Fitting a nanobody to a bacterial partition protein

A tyrosine at the end of a helix is the lone aromatic residue at this site on the target, a partition protein from Pseudomonadota. Around it lie another helix, a short strand and loops.

Target sequence: MNIVGPTGFKELLAADSVQDTVIRGEIKGLVIALRVGEKDFVLGRSRGGVRYFYSIDGAASVLIQYGINQFDLDLRGWLPRTLTKNQKRQSLPGSTSEDI

Starting nanobody: AVQLQASGGGFVQPGGSLRLSCAASGFTLGIIAMGWFRQAPGKEREFVSYIRLPIDIIYYEDSVKGRFTISRDNSKNTVYLQMNSLRAEDTATYYCAAKLGGLGVKSEENYDYWGQGTQVTVSS

Here is the predicted structure of the unmutated complex.
Amino acid sequence: MNIVGPTGFKELLAADSVQDTVIRGEIKGLVIALRVGEKDFVLGRSRGGVRYFYSIDGAASVLIQYGINQFDLDLRGWLPRTLTKNQKRQSLPGSTSEDI
Amino acid sequence: AVQLQASGGGFVQPGGSLRLSCAASGFTLGIIAMGWFRQAPGKEREFVSYIRLPIDIIYYEDSVKGRFTISRDNSKNTVYLQMNSLRAEDTATYYCAAKLGGLGVKSEENYDYWGQGTQVTVSS
């Protein structure tokens, strides 16, 4: 899995190199995925690592900031917090999906 | 619907400057990119520059890079093309265009609405 930071993503967009964007559900949260040629990337953080979102609205807001208002959703294996918030009592030190 | 009004063309000597404006009206909240294209007599319309909104991701065709600057005024829904160090080969009708969706920005088929052209003539 290839990771591209915000600066690299802007450069790919400026050069008209991004063919597709998808908000994709994963075990740790939602990611923004993009296709450049035959390669797949996920949006990373400026300080490194994958950027995870815990809401579709949050992920969509980032895409809209980049001027991308058409994209797919692939939510297999992910549920919104309104459907997963019963009985969750847990100390979650270091959960990156909660830090978005 | 979106309506675009391009203005600011004129006659200028080589080395001179002009500032083109493109004012957008109508459903402007849907615009995700604004572009400038130009067409010289007997030639195909060619890409010049675009700005992708709202964080202003900008690109210039190589022949104008360093001489032209695209910018905008949010409060007036207006995009500008500052053209410096003008040359005879910059002579063309300049068109602004608006894009409501999708990813491509460098081809004319990527744009949904077009302004009327404004003439730029560079001659001594």

All structures here are predicted, and the outcomes are computed from them rather than measured. Numbering is sequential along each chain. Each round makes substitutions in the incumbent, the best nanobody so far.

What does Y59F do in CDR2, where Tyr59 rests on the target's Ala14 and Ala15? Predicted binding is essentially unchanged, and the incumbent stays. Phenylalanine touches both alanines too, suggesting that the hydroxyl adds little.

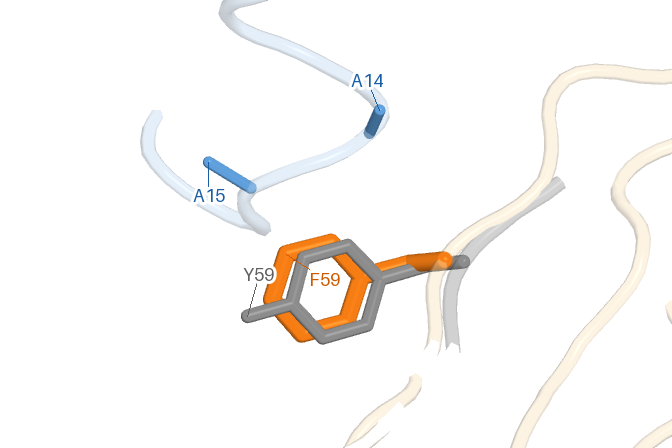
Y59F beside Ala14 and Ala15, with the old side chain gray, the new one orange and target residues blue. Here and below, any dashes link polar atoms that lie close in one sampled model; the discussion ignores those that don't recur across predictions.

What about Y50T with L103R? Tyr50 in CDR2 hydrogen-bonds to the target backbone at Leu13 and Ala14, while Leu103 in CDR3 lies against target Val18, Gln19, Asp20 and Ile68. The modelled interaction gets much weaker, with no reliable pose. Threonine may be too short to reach the backbone, and arginine may suit the partly hydrophobic patch poorly.

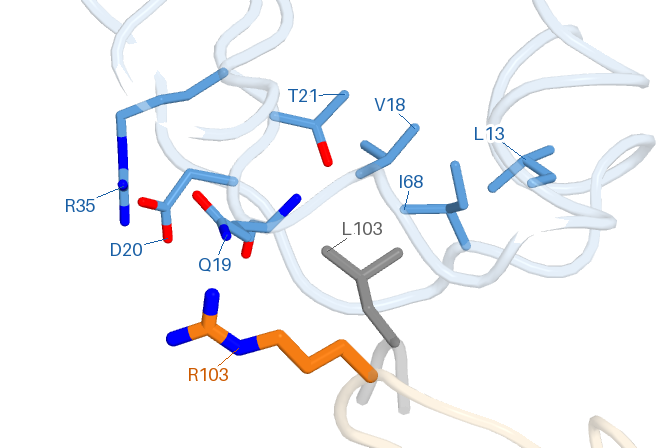
L103R among target Val18, Gln19, Asp20 and Ile68.

How do I32L and G101D fare? Ile32 in CDR1 touches target Gly67 and Asn69, and Gly101 in CDR3 grazes Asn69 and Gln70. The pair is expected to reduce affinity sharply, and the nanobody cannot be placed with confidence. Aspartate may crowd or strain the loop, though leucine could also contribute.

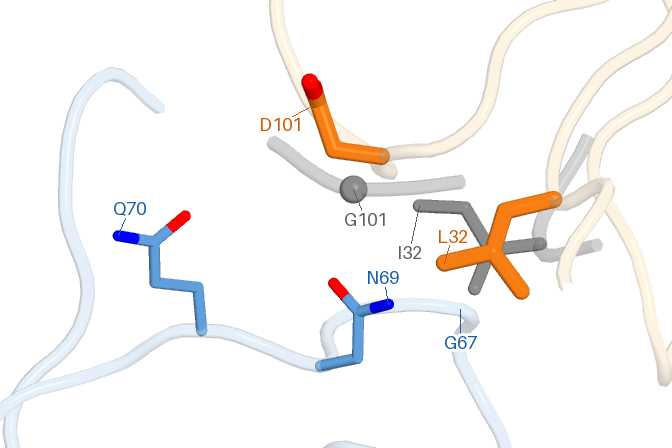
I32L and G101D near target Gly67, Asn69 and Gln70.

What follows from K106R in CDR3, where Lys106 contacts target Ala15 and Asp16 and hydrogen-bonds to the Ala15 backbone? The predicted effect is neutral, so lysine stays. Arginine, also long and positively charged, makes the same contacts.

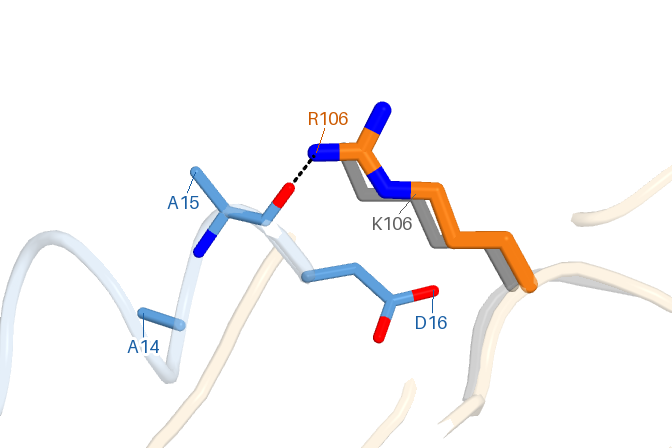
K106R beside target Ala14, Ala15 and Asp16.

What happens with L53F in CDR2, where Leu53 shares a backbone-to-backbone hydrogen bond with target Gly67? It is predicted to strengthen binding and joins the incumbent. The bond persists, while the binder's Ile32 loses touch with Gly67. These contacts do not explain the gain.

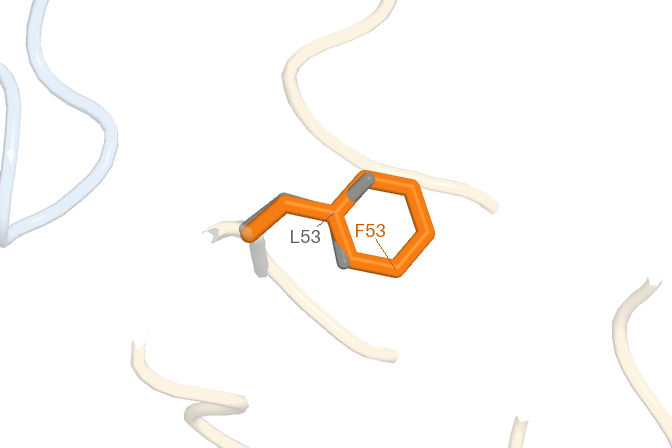
L53F, with no target residue close enough to be drawn.

How does CDR2 take P54H with I57F? Pro54 sits against target Gln65, and Ile57 against Leu13, Ala14 and Tyr66. The predicted effect is strongly negative, and no dependable pose emerges. The aromatic rings may be too bulky here, or losing proline may loosen the loop.

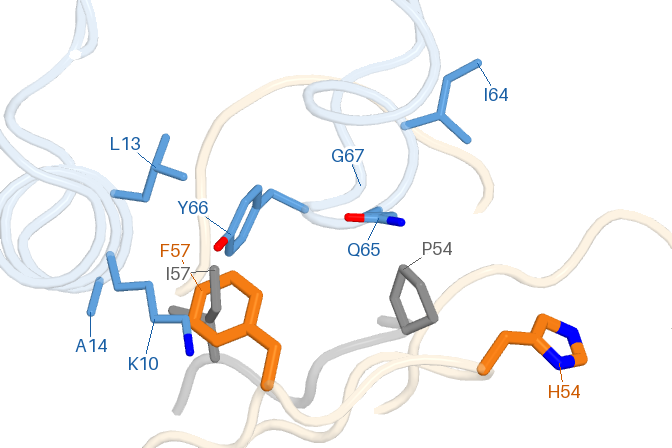
P54H and I57F near target Leu13, Ala14, Gln65 and Tyr66.

What comes of Y50F with V105Y? Tyr50 bonds to the target backbone at Leu13 and Ala14, while Val105 in CDR3 touches target Asp16 and hydrogen-bonds to it through its own backbone. Together they are predicted to weaken binding greatly, leaving the pose uncertain. Phenylalanine lacks the bonding hydroxyl, and tyrosine may not fit at 105, but the effects cannot be separated.

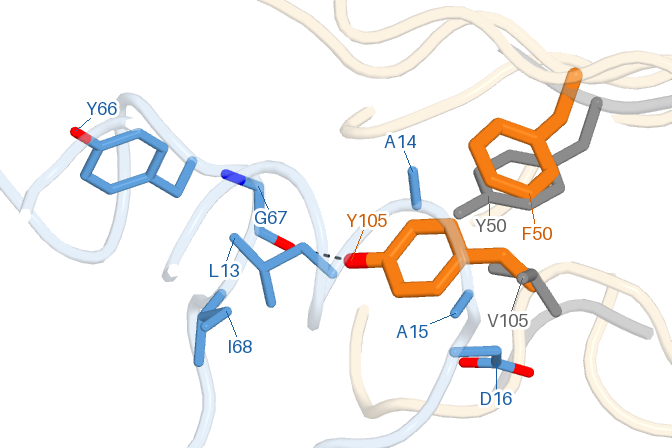
Y50F and V105Y near target Leu13, Ala14 and Asp16.

And G101E with L103W? Gly101 only brushes target Asn69 and Gln70, whereas Leu103 covers Val18, Gln19, Asp20 and Ile68. Expected affinity falls steeply, without a trustworthy pose. Tryptophan may overfill leucine's space, and glutamate may disturb a turn that relies on glycine.

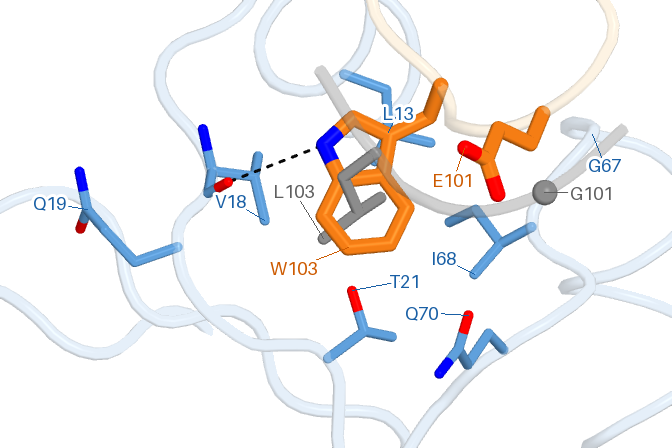
G101E and L103W near target Val18, Gln19, Ile68 and Gln70.

What if Y59F accompanies G102T? Tyr59 rests on target Ala14 and Ala15, and the backbone of Gly102 in CDR3 hydrogen-bonds to target Gln70. The modelled interaction becomes far weaker. Phe59 keeps its contacts, while Thr102 trades the Gln70 bond for bonds to Asn69 and contact with Ile68, and neighbouring Leu103 loses target Val18 and Asp20. Since Y59F alone is neutral in the starting design, threonine is the likely cause, perhaps by reshaping the loop.

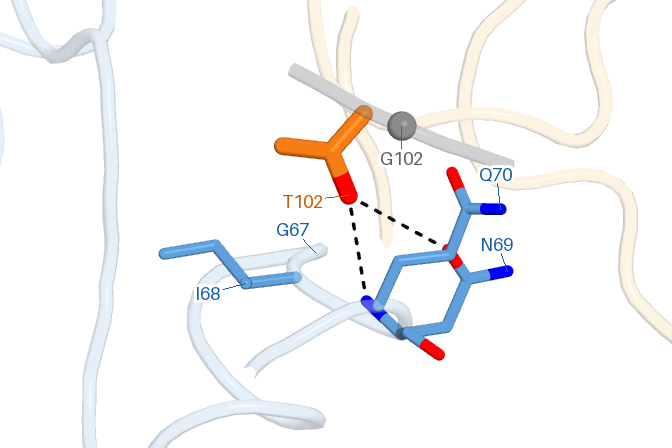
G102T beside target Ile68, Asn69 and Gln70.

What does Y59V do, replacing the ring that lies over target Ala14 and Ala15? It is predicted to weaken binding. Valine reaches only Ala14, and although the binder's Ile57 gains target Lys10, its Tyr50 loses hold of Leu13 and Ala14. A ring at 59, whether tyrosine or phenylalanine, probably covers the helix and supports Tyr50.

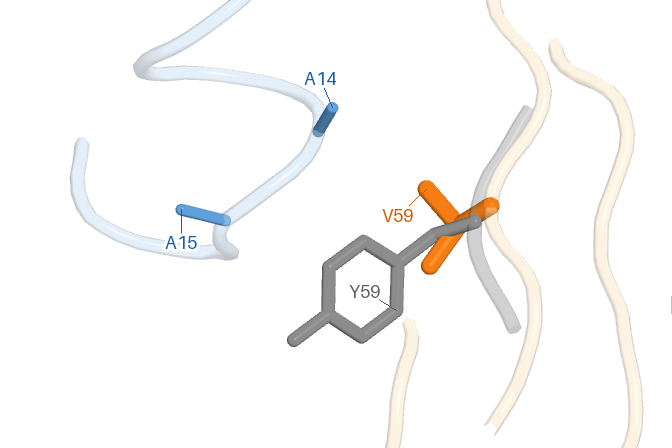
Y59V beside target Ala14 and Ala15.

How do I58V and L103I compare with the incumbent? Ile58 in CDR2 scarcely meets target Ala14, while Leu103 contacts Val18, Gln19, Asp20 and Ile68. The predicted effect is negative. Val58 remains marginal, and Ile103 misses Gln19. Leucine's branching may fit better, though Val58 could share responsibility.

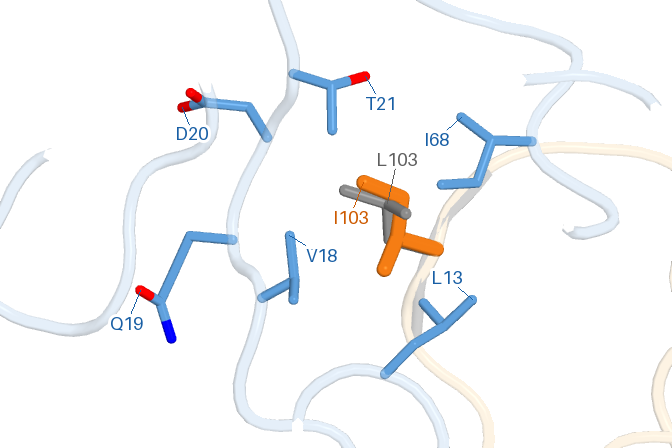
L103I among target Val18, Gln19, Asp20 and Ile68.

What results from L100V with V105A in CDR3? The backbone of Leu100 bonds to target Asn69, and that of Val105 to Asp16, which the valine also leans on. The pair is expected to enhance affinity, and both substitutions are carried forward. The backbone bonds survive, though Ala105 no longer leans on Asp16. Elsewhere in the binder, Lys106 exchanges its bond to Ala15 for a backbone bond to Asp16, and Ile57 trades Leu13 for Lys10. Smaller side chains may let the loop settle more comfortably.

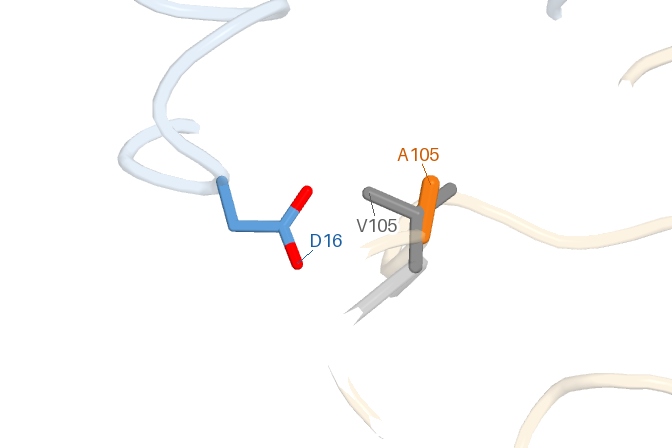
V105A beside target Asp16.

What do I55M and K106H bring? Ile55 in CDR2 touches target Lys10, Gln65 and Tyr66, while Lys106 contacts Ala15 and Asp16. The modelled interaction gets stronger, making this the new incumbent. Met55 keeps the same partners, and His106 adds a hydrogen bond to the target's Ala14 backbone, although the binder's Phe53 loses its bond to Gly67. The new bond or methionine's flexibility may account for the gain.

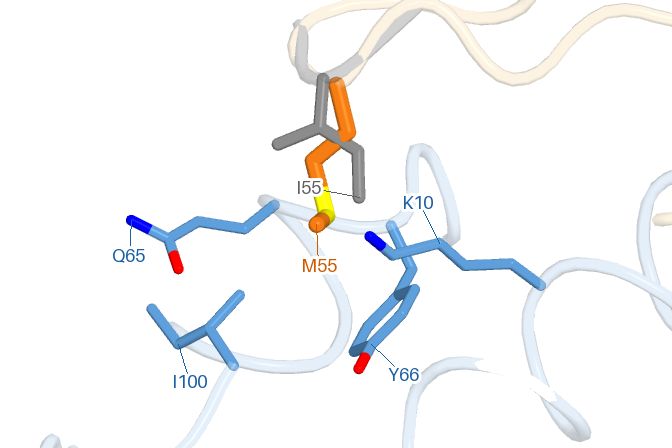
I55M near target Lys10, Gln65 and Tyr66.

Where do P54W and Y59S lead, given that Pro54 touches target Gln65 and Tyr59 covers Ala14 and Ala15? They are expected to reduce affinity greatly. Trp54 reaches Ile64 as well as Gln65, and Ser59 bonds to the Ala14 backbone but leaves Ala15. The binder's Arg52 also stops packing against Leu13 and Gly67. Losing proline's rigidity, the ring at 59 or both may outweigh the new contacts.

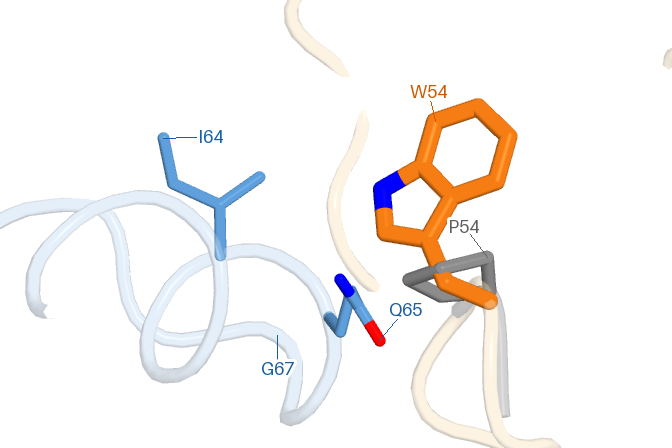
P54W near target Ile64, Gln65 and Gly67.

What is the effect of M55Y with H106M? Met55 lies against target Lys10, Gln65 and Tyr66, and His106 bonds to the Ala14 backbone while touching Ala15 and Asp16. Predicted binding weakens markedly. Tyr55 keeps the same neighbours, and Met106 retains Ala15 and Asp16 but lacks the Ala14 bond. That loss, or tyrosine's bulk, may be the reason.

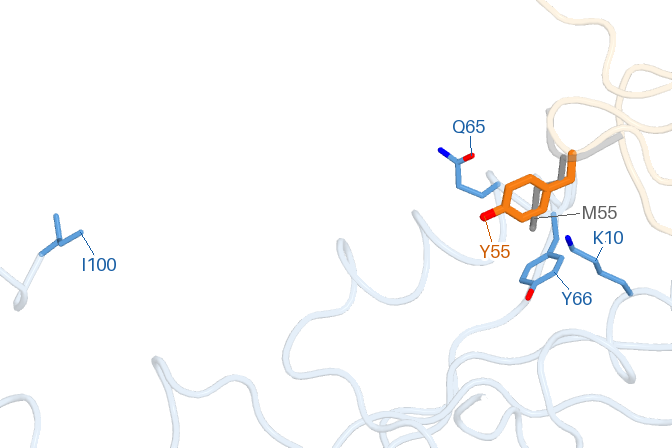
M55Y near target Lys10, Gln65 and Tyr66.

How does M55L combine with G101E? Met55 contacts target Lys10, Gln65 and Tyr66, and Gly101 sits at the fringe of Asn69 and Gln70. The predicted effect is heavily negative, with no credible pose. Every round with an acidic residue at 101 ends this way, which casts suspicion on glutamate, though none tests it alone.

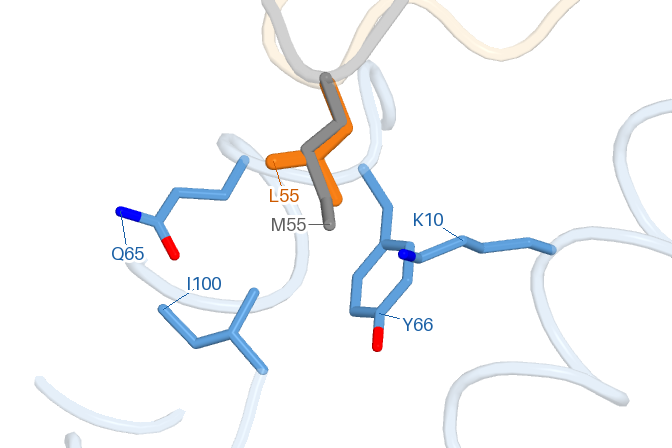
M55L laid onto the earlier design's pose, near target Lys10, Gln65 and Tyr66.

The best design carries L53F, I55M, L100V, V105A and K106H. It is predicted to bind far more strongly than the starting nanobody, and its interface is modelled with confidence.

Final nanobody: AVQLQASGGGFVQPGGSLRLSCAASGFTLGIIAMGWFRQAPGKEREFVSYIRFPMDIIYYEDSVKGRFTISRDNSKNTVYLQMNSLRAEDTATYYCAAKVGGLGAHSEENYDYWGQGTQVTVSS

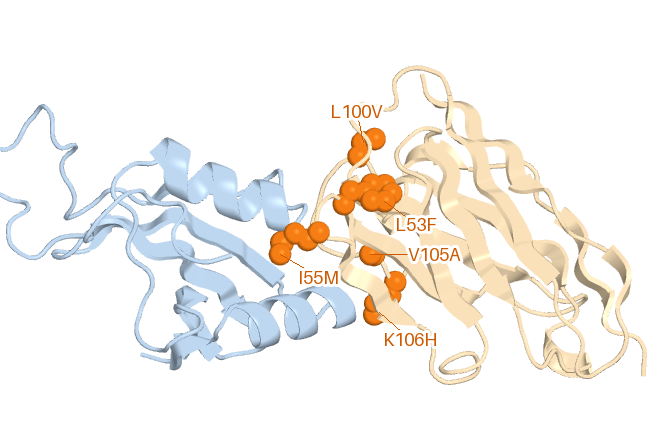
The whole final complex, with the target pale blue, the binder pale orange and side chains that differ from the start as orange spheres.

What does this target want from a binder? In CDR2, the predictions favor Tyr50 bonding to the target backbone at Leu13 and Ala14, Arg52 bonding to that of Gly67, and an aromatic ring at 59 over Ala14 and Ala15. Nonpolar Pro54, Met55 and Ile57 cover the area around target Gln65 and Tyr66, and phenylalanine is preferred to leucine at 53.

In CDR3, they favor glycines at 101 and 102, leucine at 103 against target Val18 and Ile68, and histidine at 106. Small side chains suit 100 and 105, where the binder's backbone bonds to target Asn69 and Asp16. The predictions argue against small residues at 59, acids at 101, threonine at 102 and added aromatic bulk at 54, 55, 57, 103 or 105, though most of this advice rests on paired substitutions.